# Side-chain changes in a minibinder against a PTS cellobiose IIA component

## The starting design

The starting design is a 64-residue, three-helix minibinder that lies against a largely helical surface of the bacterial PTS family cellobiose porter component IIA. All structures and outcomes described here are computed predictions, and none has been tested experimentally.

Target sequence: MDEKVLEVCFQIITYVGTAKSMYIDAIQLAKQGEFEQAKDRIKQGEEAFVQGHNAHHSLLTKEMNGALSQTGLLLMHAEDQLMSAEGFRTIAEEFIAVYKRFEEGK

Starting binder sequence: NLSNYPVDEGVAKAVESWSDEDLDKALAILERIAKELAEKGLSAGVETALSLARVVQEKKERQQ

The predicted pose of the binder on its target:
């Protein structure tokens, strides 16, 4: 397999996985009433996500055409995780808002 | 060697048909990524990279 394409696929998966973990942590912080920390954790997750997104973009601009078929399942998984992480960010932001309103209504 | 992460399961399925050479490349890449994440202070990222490395290593051991 093309080592550069393989490296990019694992870069996407690991940085996006880092982002998802941080978004999940943000929900837990909001449950504990730590709303500013939850918001900062979302920002940290977005920074990690950008790293994975930029790695993915490098495949699209560098035209790694001949090597992409060799890593097809791994690349499909990497792209699935990109979409999943965006969903987790949106859900985490909604939960932060929900817990914040709940805390304010005490 | 249990993995409860959905990310780990997707990688396990993707590498099922890989050669020892490609599995060795994956381990080397994951080690470099783990070091990079550690340098950035991203401990959650280091854990993710190490978890994926265990998945790849487990597959390599099953092929022997």

The binder's second helix runs along the target from Met1 to Tyr15, with binder Ala26, Ile29, Leu30 and Ile33 gathered around target Phe10. The first helix meets target Ile13, Leu73, Leu74, His77 and Gln81, while binder Trp18, in the connecting loop, spans the two patches. From the third helix, Thr48 rests on target Thr14. This design is the first lead, and each variant is built on and compared with the current lead.

## P6T

Binder Pro6, in the first helix, only grazes target His77. The P6T variant is predicted to bind the target about equally well, so the lead is unchanged. Thr6 forms a hydrogen bond to target Lys20, and binder Ser3 meets target Ile24. The new bond may do little more than replace bonds to water.

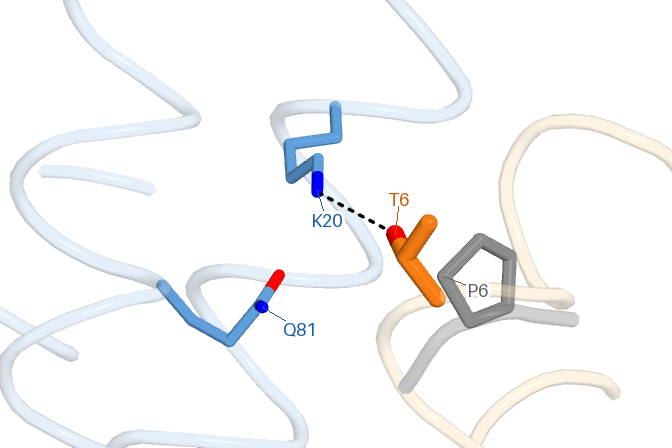
P6T beside target Lys20 and Gln81, with the old side chain in gray, the new one in orange and target residues in blue. Each close-up shows one of several predicted models, with close polar atoms joined by dashes; only those that persist from model to model count as bonds in the text.

## I29Y

Binder Ile29, in the second helix, lies against target Leu6, Glu7 and Phe10. Should I29Y be made, recognition of the target is expected to deteriorate, and the mutation is dropped. No reliable pose emerges, so it can only be inferred that tyrosine is too bulky here.

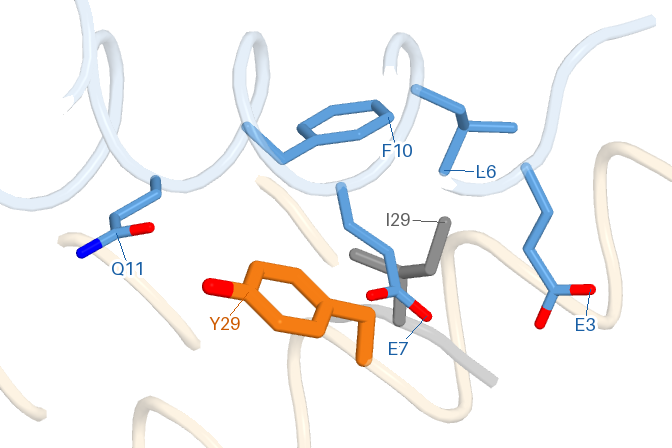
I29Y among target Glu3, Leu6, Glu7, Phe10 and Gln11.

## K25Y

Binder Lys25, a turn earlier, donates a hydrogen bond to the backbone of target Met1. In the K25Y variant, the binder's predicted hold is far weaker, and lysine stays. The binder cannot be placed with confidence; a rigid ring may be unable to reproduce the reach and charge of lysine.

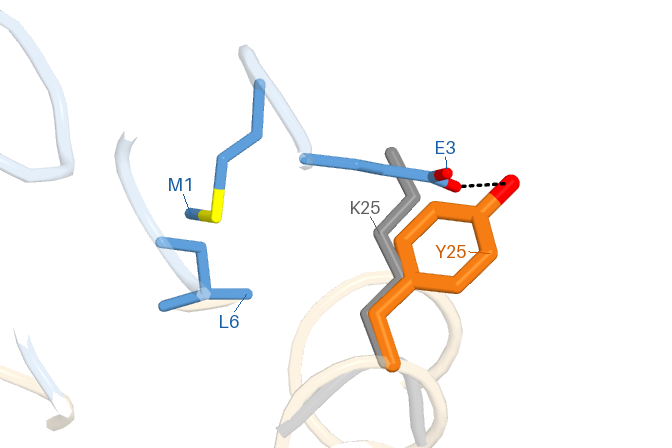
K25Y near target Met1, Glu3 and Leu6.

## A26S

Binder Ala26 presents its methyl group to target Phe10. The modelled complex bearing A26S is likely tighter, and this variant becomes the current lead. Ser26 keeps the same contact. Elsewhere, binder Asp8 takes over from Val7 in hydrogen bonding to target His77, and binder Leu52 reaches target Ile13. The local contact does not explain the gain, which may reflect a small shift in seating.

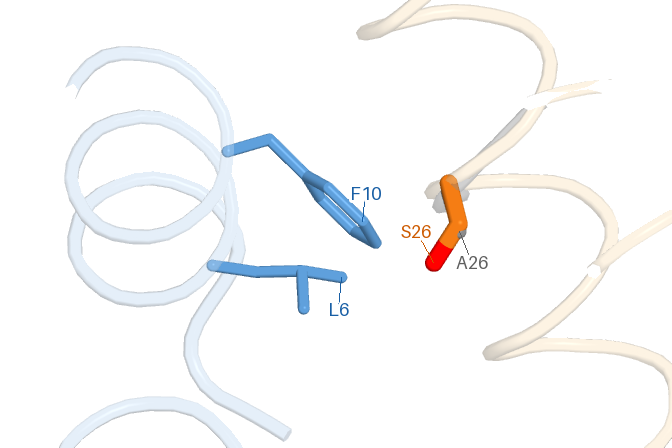
A26S beside target Leu6 and Phe10.

## D22E/I33T

In the second helix, binder Asp22 touches target Met1 and bonds to its backbone, while binder Ile33 covers target Phe10, Gln11 and Thr14. If D22E/I33T is applied, predicted binding falls sharply, and the pair is discarded. Glu22 merely brushes target Met1 and Leu6, Thr33 retains only target Thr14, and binder Lys25 loses its backbone partner. Weaker anchoring or reduced nonpolar packing could each be responsible.

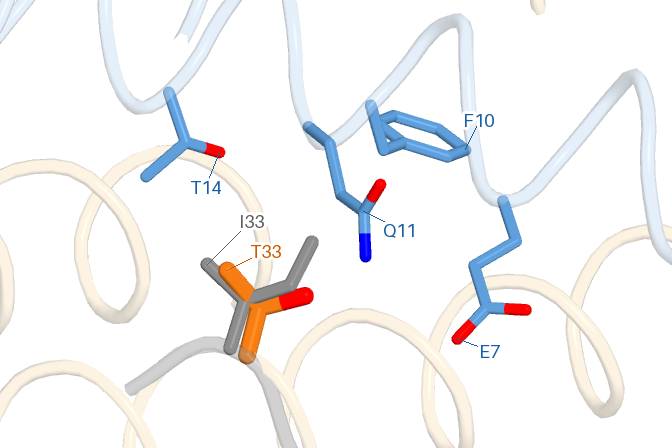
I33T with target Glu7, Phe10, Gln11 and Thr14.

## A14Y/A49T

Binder Ala14, in the first helix, sits against target Leu73 and Leu74, and binder Ala49, in the third, just reaches target Thr14. The A14Y/A49T variant is predicted to bind far worse and is not kept. Tyr14 contacts target Leu73 and His77, and Thr49 meets target Thr14, but binder Asp8, Thr48 and Leu52 all lose packing. The larger side chains may lever the binder out of position.

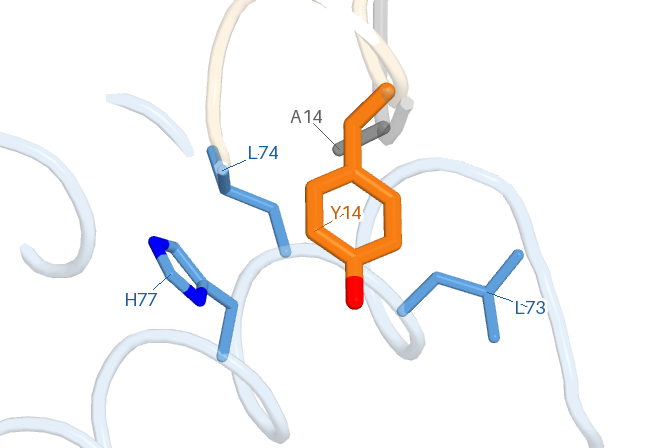
A14Y against target Leu73, Leu74 and His77.

## G45T

Binder Gly45, in the third helix, lightly touches target Thr14 and Thr18. With G45T, recognition is expected to deteriorate, so glycine remains. Thr45 gains contact with target Tyr15, but binder Trp18 and Ile29 come away from target Phe10, and binder Glu36 approaches the like charge of target Glu7. Added bulk here appears to disturb distant contacts.

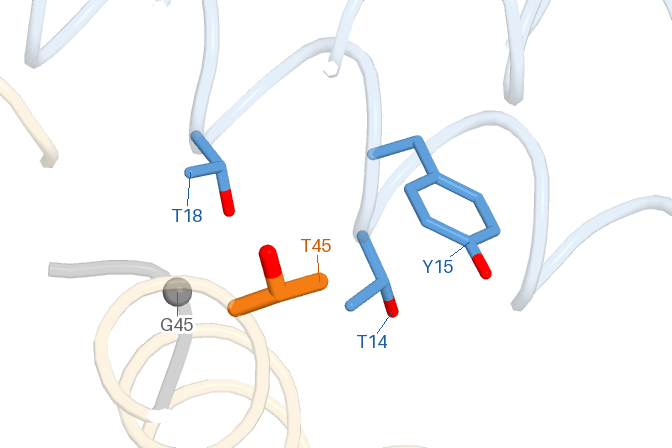
G45T near target Thr14, Tyr15 and Thr18.

## D8S

In the current lead, Asp8 of the binder's first helix lies against target His77 and hydrogen bonds to it. In the D8S variant, the computed hold is weaker, and aspartate is retained. Ser8 makes no persistent target contact, plausibly because it is too short to reach the histidine.

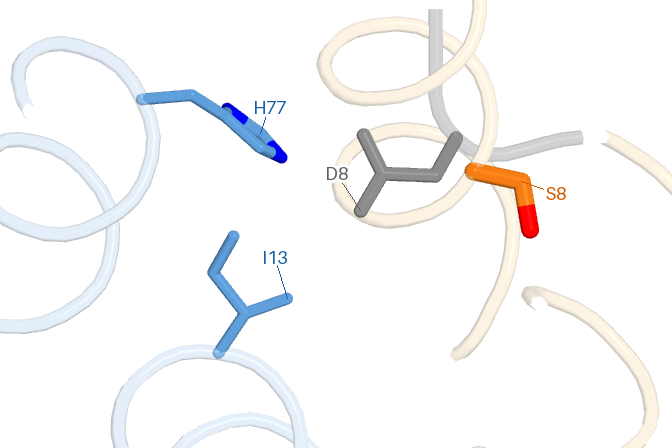
D8S near target Ile13 and His77.

## D22I/A49Q

Binder Asp22 bonds to the backbone of target Met1, whereas binder Ala49 scarcely meets target Thr14. The complex bearing D22I/A49Q is predicted to be far looser, and the lead stands. There is no dependable pose to inspect. An isoleucine side chain cannot hydrogen bond and glutamine may crowd the third helix, but their effects cannot be separated.

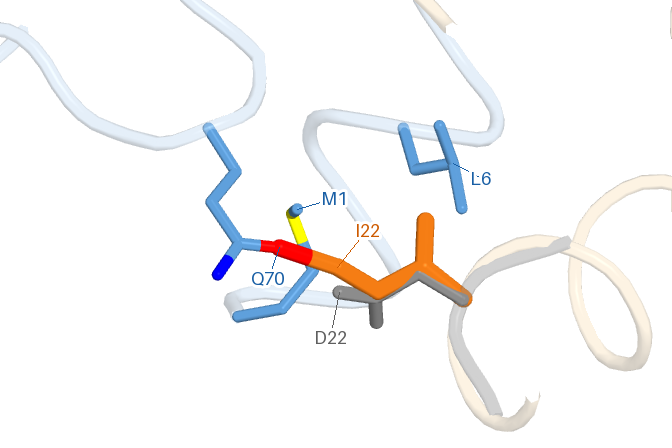
D22I near target Met1, Leu6 and Gln70.

## L30E

Binder Leu30 belongs to the cluster around target Phe10. If L30E is applied, predicted binding stays flat, and the mutation is not adopted. Glu30 still lies on the ring and adds a hydrogen bond to target Thr14, while binder Arg32 loses its salt bridge to target Glu3. Glutamate's methylene groups may stand in for leucine, with the polar changes roughly cancelling.

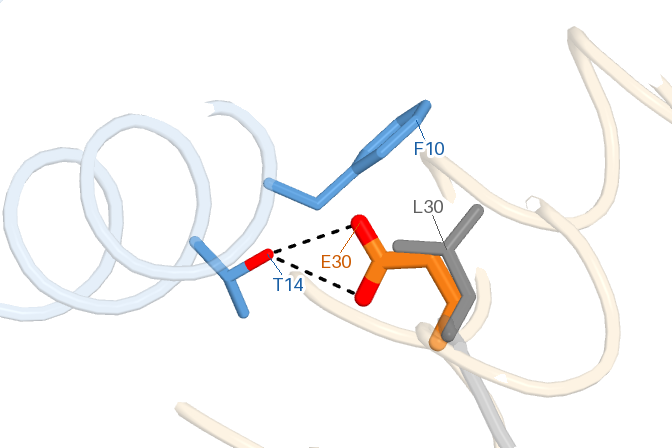
L30E beside target Phe10 and Thr14.

## N1H/T48L

The binder's terminal Asn1 has no stable target contact, and its Thr48 rests on target Thr14 and Gly17. The N1H/T48L variant is predicted to bind better and becomes the current lead. His1 remains unengaged, while Leu48 covers the same residues as threonine did. The hydrogen bond to target His77 passes from binder Asp8 back to the Val7 backbone. Leucine plausibly fills the hollow over the target's glycine more fully, although its effect is not isolated.

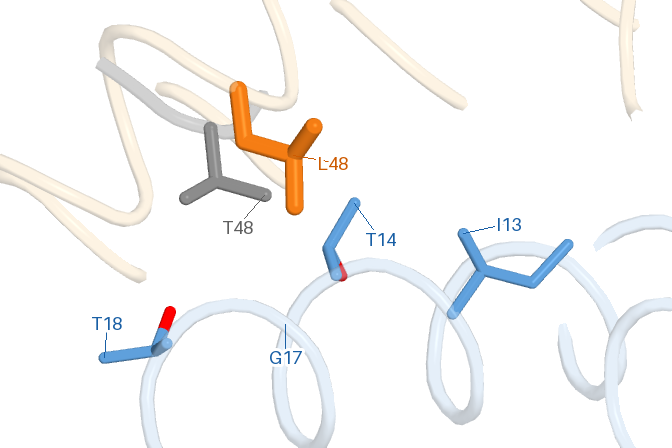
T48L over target Ile13, Thr14, Gly17 and Thr18.

## P6E/V7N

Binder Pro6 grazes target His77, to which binder Val7 bonds through its backbone. Should P6E/V7N be made, recognition is expected to improve, and both mutations join the lead. Glu6 forms a salt bridge with target Lys20 and a hydrogen bond to target Gln81. Asn7 bonds to target His77 and lies against target Ile13 and Gln81. The pair seems to complement this polar patch, though neither mutation can be credited alone.

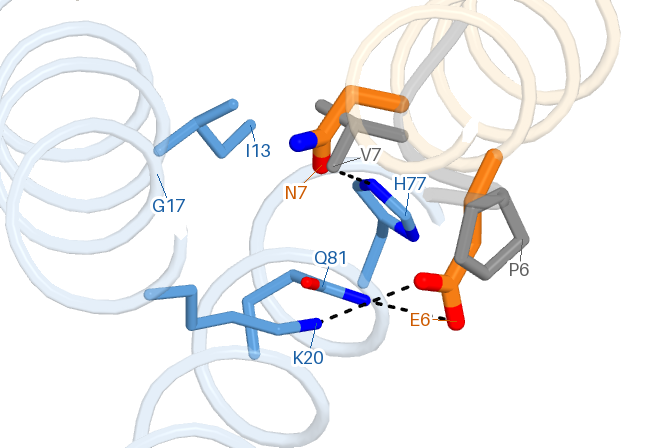
P6E and V7N with target Ile13, Gly17, Lys20, His77 and Gln81.

## N7V/L37A

Binder Asn7 engages target Ile13, His77 and Gln81, and binder Leu37, late in the second helix, leans on target Tyr15. In the N7V/L37A variant, the predicted hold is weaker, so neither is kept. Val7 offers only a backbone bond to target His77, and Ala37 hardly reaches the tyrosine. Hydrogen bonds from binder Glu6 to target Gln81 and from binder Lys40 to target Tyr15 also disappear, suggesting a cost at both sites.

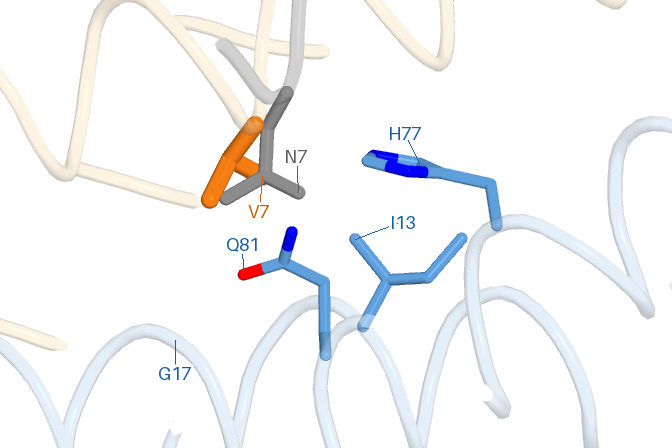
N7V with target Ile13, Gly17, His77 and Gln81.

## K13A/L37N

Binder Lys13, in the first helix, skims target Leu73, while binder Leu37 contacts target Tyr15. The modelled complex bearing K13A/L37N is likely looser, and the lead is retained. Ala13 remains marginal, Asn37 only brushes target Thr14, Tyr15 and Thr18, and binder Glu36 loses its bond to the tyrosine. Together with the preceding variant, this suggests that the ring prefers a sizeable nonpolar neighbour.

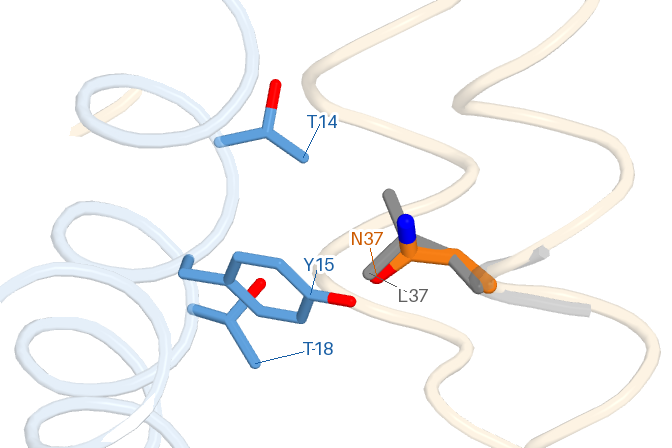
L37N near target Thr14, Tyr15 and Thr18.

## L30E/E61R

Binder Leu30 touches target Phe10, whereas binder Glu61, late in the third helix, has no lasting target contact. If L30E/E61R is applied, computed binding drops steeply, and the pair is rejected. No trustworthy pose is available to explain this. Because L30E alone is neutral in an earlier lead, the cause may be E61R, the combination, or the changed background.

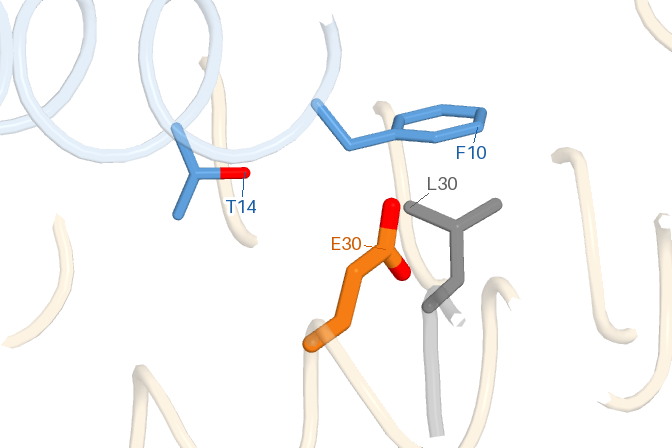
L30E with target Phe10 and Thr14.

## S26I/L52Q

Binder Ser26 sits on target Phe10, and binder Leu52, in the third helix, lies at the fringe of target Phe10, Ile13 and Thr14. The S26I/L52Q variant is predicted to bind far worse and is set aside. Ile26 touches target Leu6 as well as Phe10, and Gln52 stays peripheral. However, binder Trp18 leaves target Leu74, and binder Asp22 loses its bond to target Met1. Isoleucine may act as a wedge, or glutamine may unsettle the binder's own packing.

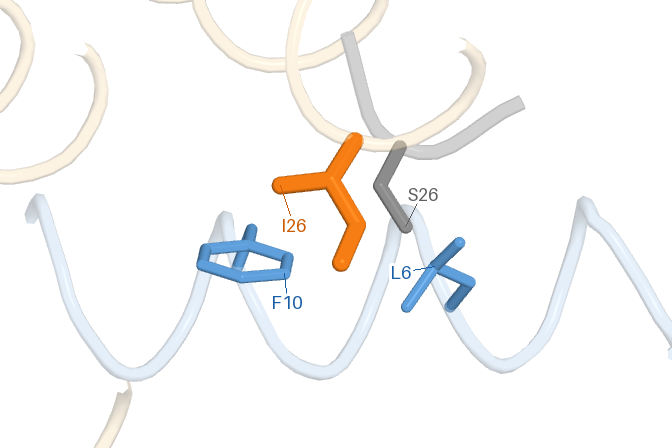
S26I beside target Leu6 and Phe10.

## A44G/L48N

In the third helix, binder Ala44 grazes target Thr18 and Ser21, and binder Leu48 covers target Thr14 and Gly17. With A44G/L48N, recognition is expected to deteriorate greatly, and the lead is unchanged. Gly44 has no stable contact, and Asn48 only skims target Gly17 and Thr18. Lost nonpolar cover would agree with the T48L result, although glycine may also destabilize the helix.

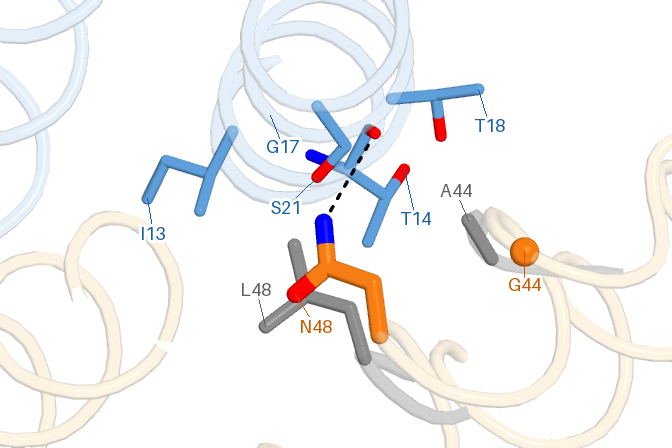
A44G and L48N with target Ile13, Thr14, Gly17, Thr18 and Ser21.

## The final design: N1H/P6E/V7N/A26S/T48L

The best design combines A26S, N1H/T48L and P6E/V7N. It is predicted to bind far better than the starting design, and its interface is modelled with confidence.

Final binder sequence: HLSNYENDEGVAKAVESWSDEDLDKSLAILERIAKELAEKGLSAGVELALSLARVVQEKKERQQ

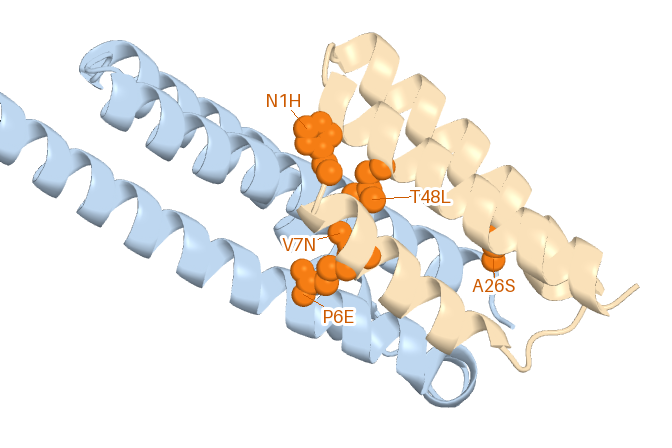
The whole final complex, with the target in pale blue, the binder in pale orange and side chains that differ from the start as orange spheres.

## What the target wants from a binder

The predictions favor a closely fitted, mostly nonpolar centre. Binder Val11, Ile29, Leu30 and Ile33 surround target Phe10, along with a small residue at binder position 26, where serine outperforms alanine. Binder Ala14 and Trp18 cover the nearby target leucines. Leucine appears to suit binder position 37, against target Tyr15, and position 48, over target Thr14 and Gly17.

Around this centre, the predictions favor matched polar groups: binder Asp22 and Lys25 at the backbone of target Met1, and binder Glu6 and Asn7 facing target Lys20, His77 and Gln81.

They disfavor tyrosine at binder positions 25 and 29, threonine at 45, and serine at 8, at least while binder Asp8 engages target His77. Paired mutations argue, less directly, against added bulk at binder positions 14, 26 and 49, against replacing Asp22, and against smaller or more polar side chains at 33, 37 and 48. A new local contact is generally a poor trade when it displaces the packing and hydrogen bonds around it.